# Side-chain swaps in an antibody Fv modelled against a BolA-like protein

Target, a fungal BolA-like protein: MLKYNSVVKQLSKRLYSMSSQEQYIYDKITKQLNPKSLQVADISGGCGSMFSIQVSSEKFKGLSIVKQHKLVNEILKDDIGKWHGLQLKTSSKV

Starting Fv: VH: EVQLVESGAEVKKPGSSVKVSCKASGDNFLFLTFSWVRQAPGQGLEWMGGILPLFDLANYAQKFQGRVTITADESTSTAYMELSSLRSEDTAVYYCARTKQSEEFIYLSYYIMDVWGQGTTVTVSS VL: QSALTQPASVSGSLGQSVTISCTGSSSIIGGLKFFSWYQQHPGKAPNLMIYDTNRASGVSNRFSGSKSGNTASLTISGLQAEDEADYYCSSLDDNKENVFGGGTKLTVL

A model of the two together, with the target as the first chain:
């Protein structure tokens, strides 16, 4: 049985392009947090105004959930203010 | 118990400013999003703006942009709304309201105002 | 309010049902995907009744919300005298503003 994660990810890139905004956000978070897992999705129907972000990183270890969210805000401080909404889930579990 | 308690009624002259406070209790202040909504006598509800204290990120209705400032003080669990250059048309009851967030927060979405303050009457007259 | 349109008034008899409509303009994000309903008695702060498809905590199951196309509906069954109030719908427009409808006065006959 094929591993869905690797095959689906490769096919997803071929079948529909990731939004440039989604990729931009993904890259900013990856650079700063080196996450174990990261999901970024435009939840405004492609309008680029609402995003869902789920991120797991060792850099969150020892931080309260408030501090974890503040760290994401610092990374995206020039972006969040332009959005209509943000759904954010953070975890220190690897 | 979850409560929002607003500051007392104010009588102001045209051209002055008013600052209304909204003290929250019962929940973690940083997990709340606050709105300010006003209601002129005999009129409907009008959203003025809101703030997410966690990010210190305020949004304002276009009608009030430039006259309203919304702030939050985590140390006192208090949100503030200041309206400047007051006119007689600003006579209204000013409500604060909040949206409680879960771990999967939906920030900057103010449409679910689940707890309201008692309202602050602001009268602007000469 | 141009973005959300409600009737100015609705009436119903004790024990009956009444429906209050709220129609969104094209500026409402997601065609009323995000909406809420508030009840306000004279001299009191508004109370949240419905958000999206859910009743707020403590709200009677006599209150229900629904949506069809760009029109949200608040239905109140088994009308009681205390249901006489003003009712407001609320949603988000495409300018990051929370908007209210103009309000509907419910009279219980």
């Amino acid at each position: 049985m094929l591993k869905y994660n690797s095959v689906v990810k490769q096919l997803s890139k071929r079948l529909y392009s990731m939004s440039s905004q989604e990729q931009y956000i993904y890259d900013k978070i990856t650079k700063q947090l080196n996450p174990k897992s990261l999901q970024v999705a435009d939840i405004s129907g492609g309008c680029g105004s609402m995003f869902s972000i789920q991120v797991s990183s060792e850099k969150f270890k020892g931080l309260s959930i408030v501090k974890q969210h503040k760290l994401v805000n610092e990374i995206l401080k020039d972006d969040i203010g332009k959005w209509h909404g943000l759904q954010l889930k953070t975890s220190s579990k690897v | 118990e979850v409560q929002l308690v607003e500051s007392g009624a104010e009588v102001k002259k045209p051209g002055s400013s008013v600052k209304v406070s909204c003290k929250a209790s019962g929940d973690n202040f940083l997990f709340l999003t606050f709105s300010w909504v006003r209601q002129a006598p005999g009129q409907g509800l009008e959203w003025m703006g809101g703030i997410l204290p966690l990010f210190d990120l305020a949004n304002y209705a276009q009608k009030f942009q430039g006259r309203v400032t919304i702030t939050a003080d985590e140390s006192t669990s208090t949100a503030y709304m200041e309206l400047s250059s007051l006119r007689s048309e600003d006579t209204a009851v000013y409500y604060c309201a909040r949206t409680k967030q879960s771990e999967e927060f939906i920030y900057l979405s103010y449409y679910i105002m689940d707890v309201w303050g008692q309202g602050t009457t602001v009268t602007v007259s000469s | 309010q141009s973005a959300l349109t409600q009737p100015a008034s609705v009436s119903g008899s004790l024990g009956q049902s009444v429906t209050i409509s709220c129609t969104g303009s094209s500026s409402i994000i997601g065609g009323l995907k995000f909406f809420s309903w508030y009840q306000q008695h004279p001299g009191k702060a508004p109370n949240l009744m419905i958000y999206d498809t859910n009743r707020a905590s403590g709200v009677s199951n006599r209150f229900s919300g629904s949506k069809s196309g760009n029109t949200a509906s608040l239905t109140i069954s088994g009308l009681q005298a205390e249901d006489e109030a003003d009712y407001y719908c609320s949603s988000l427009d495409d300018n990051k503003e929370n908007v209210f409808g103009g309000g509907t006065k419910l009279t219980v006959l």

Binder residues carry the prefix H: (heavy chain) or L: (light chain), and target residues carry none. Numbering is sequential along each chain and follows no antibody scheme.

The starting site had two parts. CDR-H1 and CDR-H2 covered a helical surface including V66, H69, K70, N73 and I80. CDR-H3 lay along the strand containing G85 and L86, with the light chain nearby at M50 and the loop residue H84. All structures and binding changes were computed by structure prediction, and none was measured. Each candidate was compared with the template, the best design up to that point.

## 1. L:E97→Y

L:E97, in CDR-L3, only grazed H84. Computed binding for the swap was essentially unaltered, and the template was retained. Tyrosine rested against H84 and the L:D94 backbone gained a hydrogen bond to it, but L:L92 lost its contact there, suggesting an even trade.

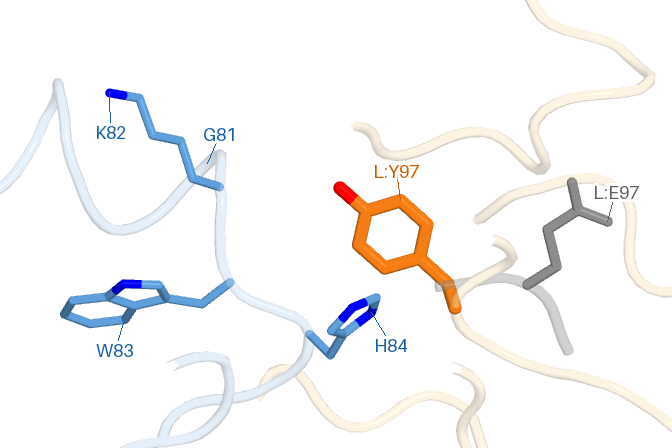
L:E97→Y beside W83 and H84, with the old side chain gray, the new one orange and target residues blue. Throughout, dashed lines are the polar contacts of just the one model drawn; the discussion ignores those that don't recur across predictions.

## 2. H:Y107→I

H:Y107, in CDR-H3, hydrogen-bonded to H69, paired backbones with L86 and lay against L88. Bearing isoleucine, the binder was predicted to bind more strongly and became the template. The new residue merely brushed H84, H:F105 reached M50, and the salt bridge from H:E104 to K89 disappeared. Removing the bulky ring may have let the loop settle more favorably.

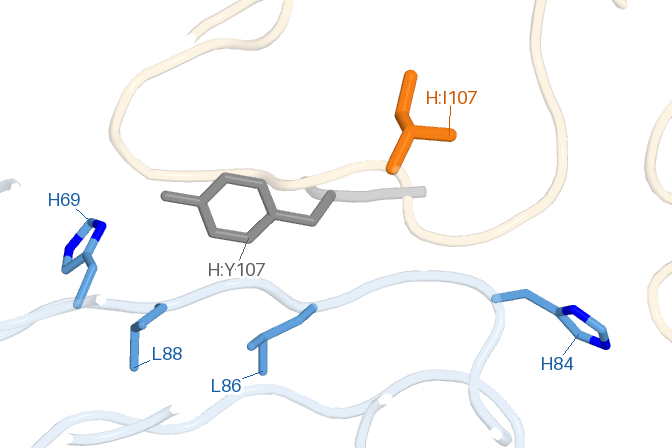
H:Y107→I with H69, H84, L86 and L88.

## 3. H:I106→F

In this template, the neighboring H:I106 made a backbone hydrogen bond with L86. With phenylalanine in place, the modelled binder outbound the template and replaced it. The backbone bond survived and the ring met H69, although contacts with I80 and M50 were lost elsewhere. Linking the strand to the helical surface probably helped.

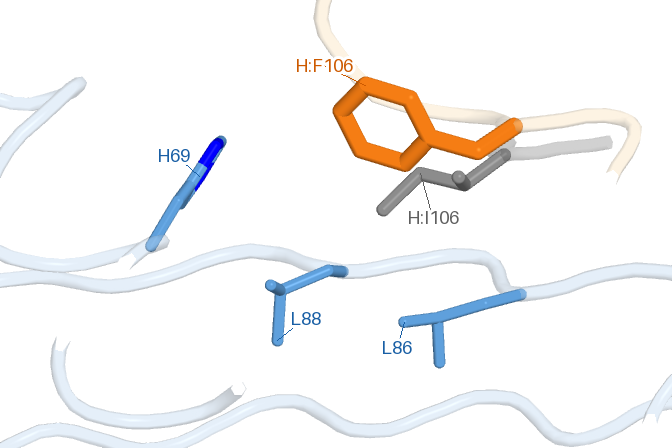
H:I106→F with H69, L86 and L88, the old binder overlaid on the new pose.

## 4. H:E104→Y + H:F105→E + H:I107→L + L:D93→G

H:E104 paired backbones with L88, H:F105 covered Y4 and G85–Q87, and H:I107 touched Y4. L:D93, in CDR-L3, had no stable contact. The swaps sharply reduced predicted binding and were discarded. The binder could not be placed reliably, so its new contacts were unknown. Putting a charge in place of the H:F105 ring was a plausible contributor, but this candidate did not isolate it.

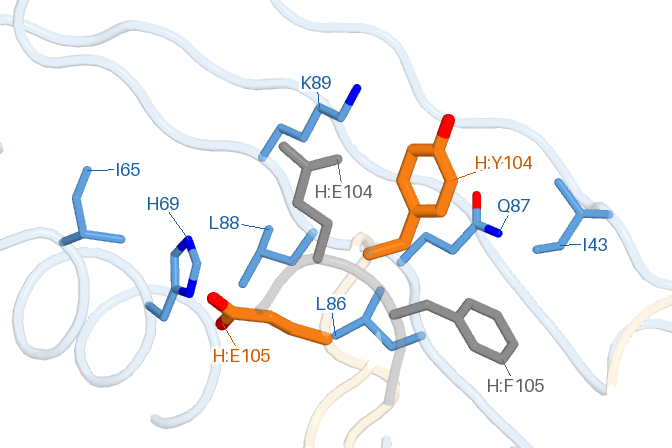
H:E104→Y + H:F105→E with I43, H69 and L86–K89.

## 5. H:E103→F

H:E103, in CDR-H3, made only glancing contact with H69 and L88. Once the swap was made, the modelled interaction was severely undermined, and the template stood. Phenylalanine remained equally peripheral, while H:L108 gained contact with I80. These contacts did not explain the loss.

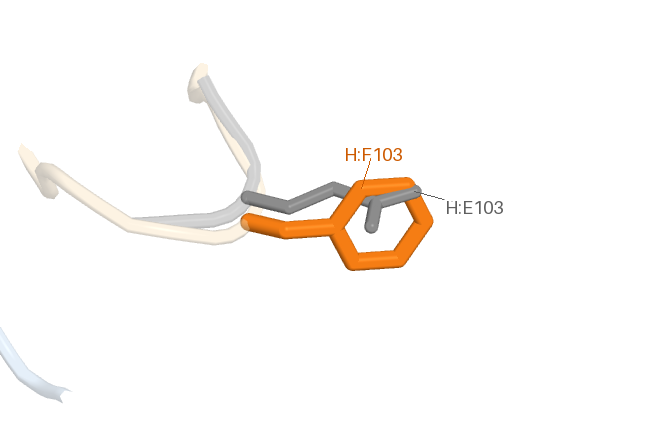
H:E103→F, with no target residue near enough to draw.

## 6. L:F34→Y

L:F34, in CDR-L1, rested on M50. Binding computed for the tyrosine variant was about the same, so it was not carried forward. The ring kept M50 and added H84, suggesting that the hydroxyl was accommodated but offered little.

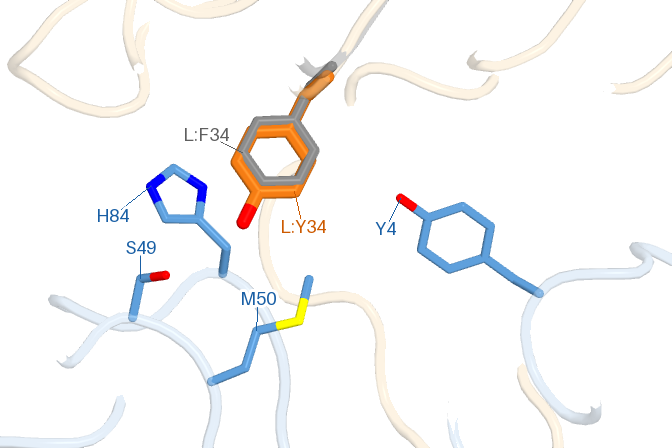
L:F34→Y with Y4, S49, M50 and H84.

## 7. H:Y111→R

H:Y111, in CDR-H3, lightly touched Y4. Bearing arginine, the binder was predicted to bind less strongly and was set aside. Arginine found no lasting partner, and although H:E104 reached K89, H:S109 lost its hydrogen bond to H84. The aromatic ring may have supported the loop's shape.

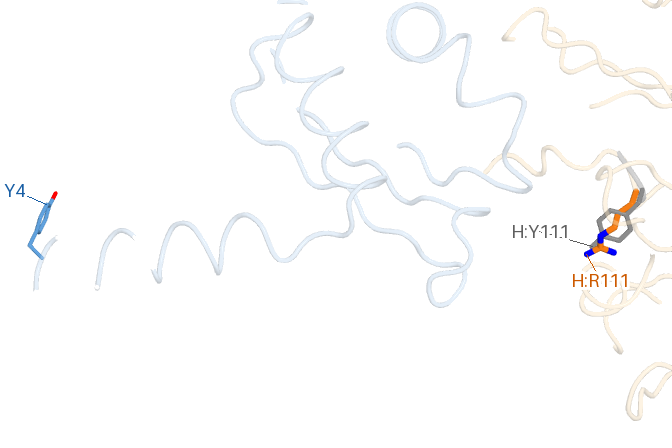
H:Y111→R beside Y4.

## 8. H:S109→E + H:Y111→F + H:I112→D + H:D114→P

Within CDR-H3, H:S109 hydrogen-bonded to H84, H:Y111 grazed Y4, H:I112 lay against target L2, and H:D114 had no persistent contact. With these swaps in place, predicted binding fell far below that of the template, which was kept.

H:E109 still bonded to H84 and also packed against it, H:F111 still grazed Y4, H:D112 formed a salt bridge with K3, and H:P114 stayed unengaged. Light-chain contacts with M50 and W83 were lost. Proline or the relocated charges may have disturbed the loop, but their effects could not be separated.

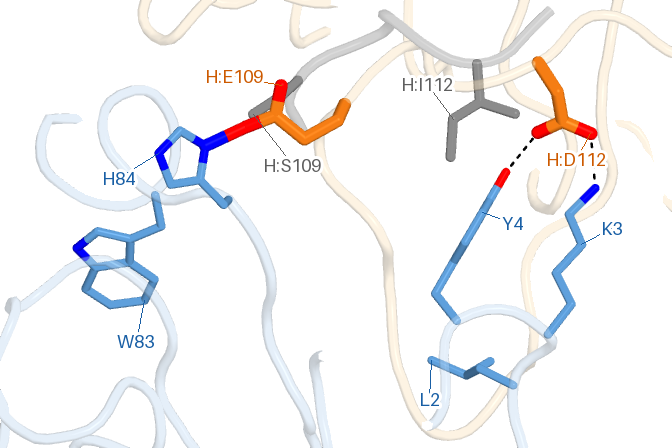
H:S109→E + H:I112→D with target L2, K3, W83 and H84.

## 9. H:I112→G

H:I112 made a hydrophobic contact with L2, near the target's N terminus. The swap reduced predicted binding and was dropped. Glycine held no contact, and L:K96 left W83, despite gains elsewhere at I80 and K89. Lost packing or added loop flexibility could account for the decline.

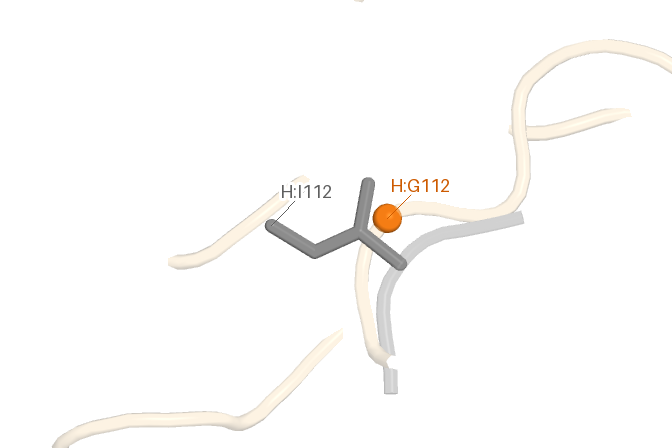
H:I112→G, the old binder overlaid on the new pose, with no target residue within drawing range.

## 10. H:F31→Y + H:F106→L + H:S109→D + L:G31→N

H:F31, in CDR-H1, touched V66. H:F106 contacted H69 and the L86 backbone, H:S109 bonded to H84, and L:G31, in CDR-L1, had no stable partner. Once these swaps were made, the predicted interaction was strengthened, and the candidate became the template.

H:Y31 kept V66 and added packing and a hydrogen bond at H69. H:L106 gave up H69 but packed against L86, preserving the backbone bond. H:D109 both bonded to and rested against H84, while L:N31 remained unengaged. Elsewhere, I80 contacts returned, whereas the H:E104 bond to L88 and the L:F34 contact with M50 were lost. Tyrosine may have taken over H69 as leucine fitted the strand, though no single swap could be credited.

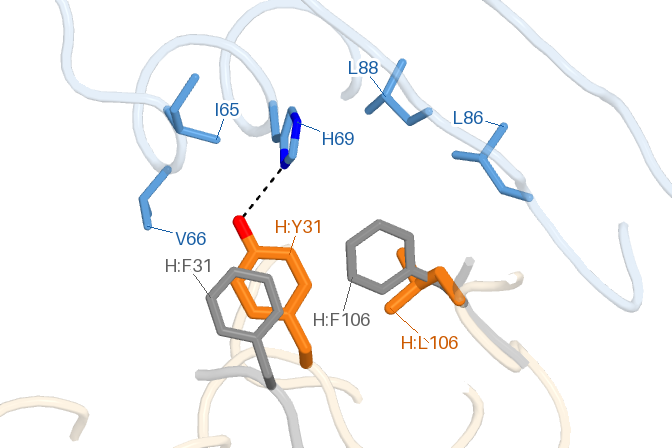
H:F31→Y + H:F106→L with V66, H69 and L86.

## 11. H:F105→E

H:F105 now lay across I43, M50 and Q87. Weaker binding was computed for the glutamate variant, and the template stayed. Glutamate contacted Q87 and hydrogen-bonded to it, but abandoned I43 and M50. A polar bond apparently could not replace coverage of these hydrophobic side chains.

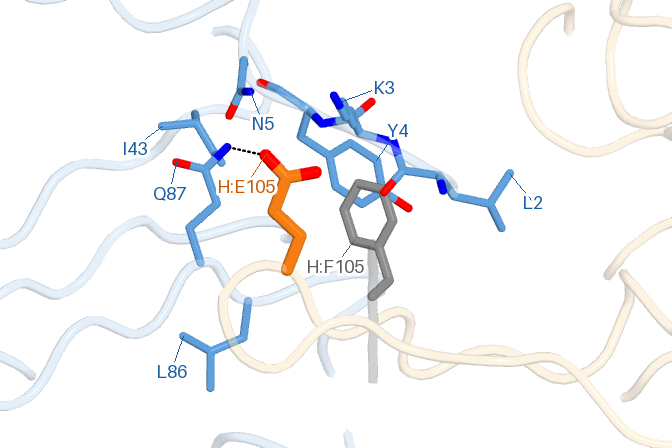
H:F105→E with Y4, I43, L86 and Q87.

## 12. H:L30→V

H:L30, in CDR-H1, sat against V66. Bearing valine, the binder was expected to bind less strongly and was not adopted. Valine scarcely reached V66, while H:L54 gained H69 and L:K96 lost K82. The shorter side chain probably could not span the gap to the helix.

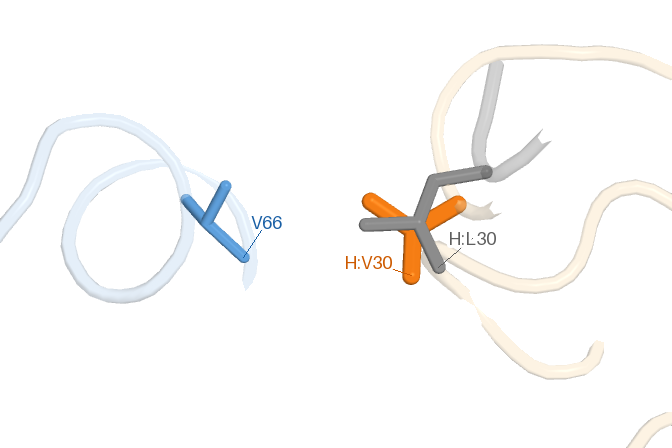
H:L30→V beside V66.

## 13. H:L54→M + H:F55→M + H:F105→M + H:L106→W

In CDR-H2, H:L54 touched K70, and H:F55 nestled among H69, N73, I80 and L86. H:F105 covered I43, M50 and Q87, and H:L106 engaged L86. With the swaps in place, the binder greatly underperformed the template in predicted binding and was discarded.

H:M54 moved to H69, which H:M55 left while gaining a backbone bond to N73. H:M105 lost I43 but added G85 and L86, and H:W106 kept only the backbone bond. Flexible methionines and a bulky tryptophan may have fitted less closely, although their separate roles were unresolved.

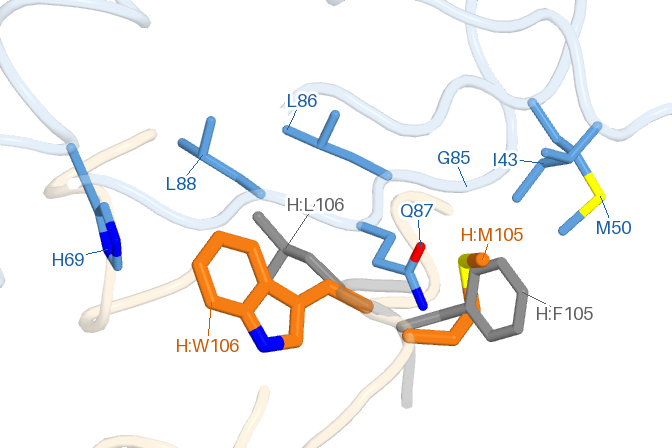
H:F105→M + H:L106→W with I43, M50, H69 and G85–L88.

## 14. H:F55→I

H:F55 bridged the helical residues H69, N73 and I80 and the strand residue L86. This swap alone cut predicted binding steeply, leaving the template unchanged. Isoleucine kept H69 and bonded to N73 through its backbone, but lost I80 and L86. The binder shifted, and H:Y31 detached from V66 and H69. The ring's reach probably anchored the pose, consistent with candidate 13.

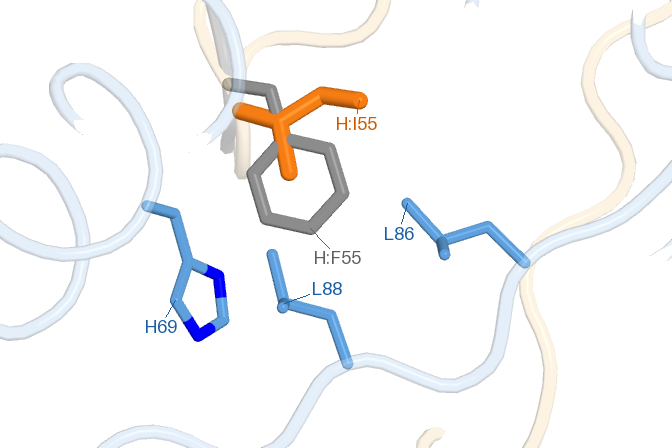
H:F55→I with H69, L86 and L88, the old binder overlaid on the new pose.

## 15. H:E104→D

H:E104, in CDR-H3, bonded to Q87 through its backbone. Once it was shortened to aspartate, the predicted interaction was preserved at about the same strength, and the template was retained. Aspartate formed a salt bridge with K89, but the pose shifted, and H:Y31 and H:L106 lost packing against H69 and L86, respectively. Gains and losses seemingly cancelled.

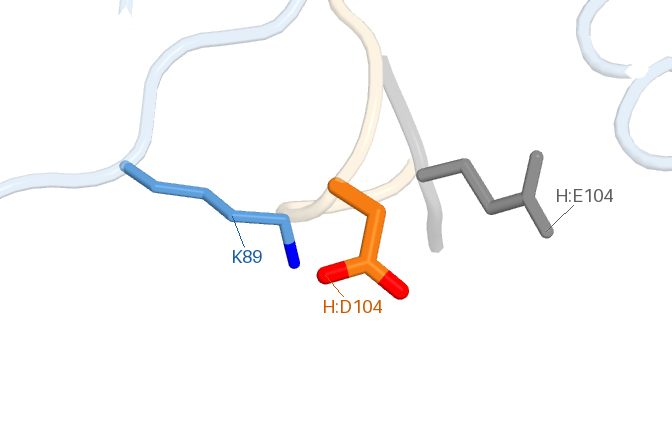
H:E104→D beside K89, the old binder overlaid on the new pose.

## Final design and interface preferences

The best design overall was candidate 10: VH: EVQLVESGAEVKKPGSSVKVSCKASGDNFLYLTFSWVRQAPGQGLEWMGGILPLFDLANYAQKFQGRVTITADESTSTAYMELSSLRSEDTAVYYCARTKQSEEFLILDYYIMDVWGQGTTVTVSS VL: QSALTQPASVSGSLGQSVTISCTGSSSIIGNLKFFSWYQQHPGKAPNLMIYDTNRASGVSNRFSGSKSGNTASLTISGLQAEDEADYYCSSLDDNKENVFGGGTKLTVL

It differed from the start by H:F31→Y + H:I106→L + H:Y107→I + H:S109→D + L:G31→N. Its predicted binding was far stronger, and its interface was modelled with confidence.

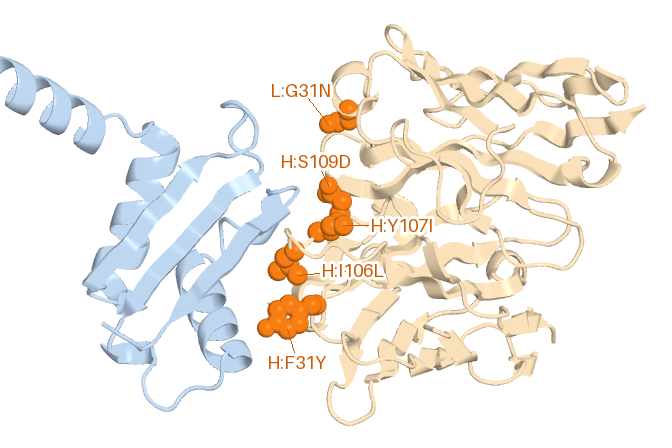
The final complex, with the target pale blue, the binder pale orange and side chains that differ from the start as orange spheres.

On the helical surface, the predictions favored hydrophobic side chains with enough reach: phenylalanine at H:55, spanning H69 to I80 and L86, and leucine at H:30 against V66. Along the strand, they favored phenylalanine at H:105 over I43 and M50, a hydrophobic residue at H:106 pairing backbones with L86, and isoleucine rather than tyrosine at H:107. H:L108, H:D109, L:F34 and L:K96 surrounded H84, where additional tyrosine contacts brought no benefit. The hydrogen-bonding residues H:Y31 and H:D109, like H:L106, were favored only as part of a group.

The predictions argued against shrinking H:L30, H:F55 or H:I112, putting glutamate at H:105 or arginine at H:111, and replacing H:E103 with phenylalanine. No new salt bridge made by a swapped residue came with an improvement, so keeping the hydrophobic fit appeared to matter more than adding charge pairs.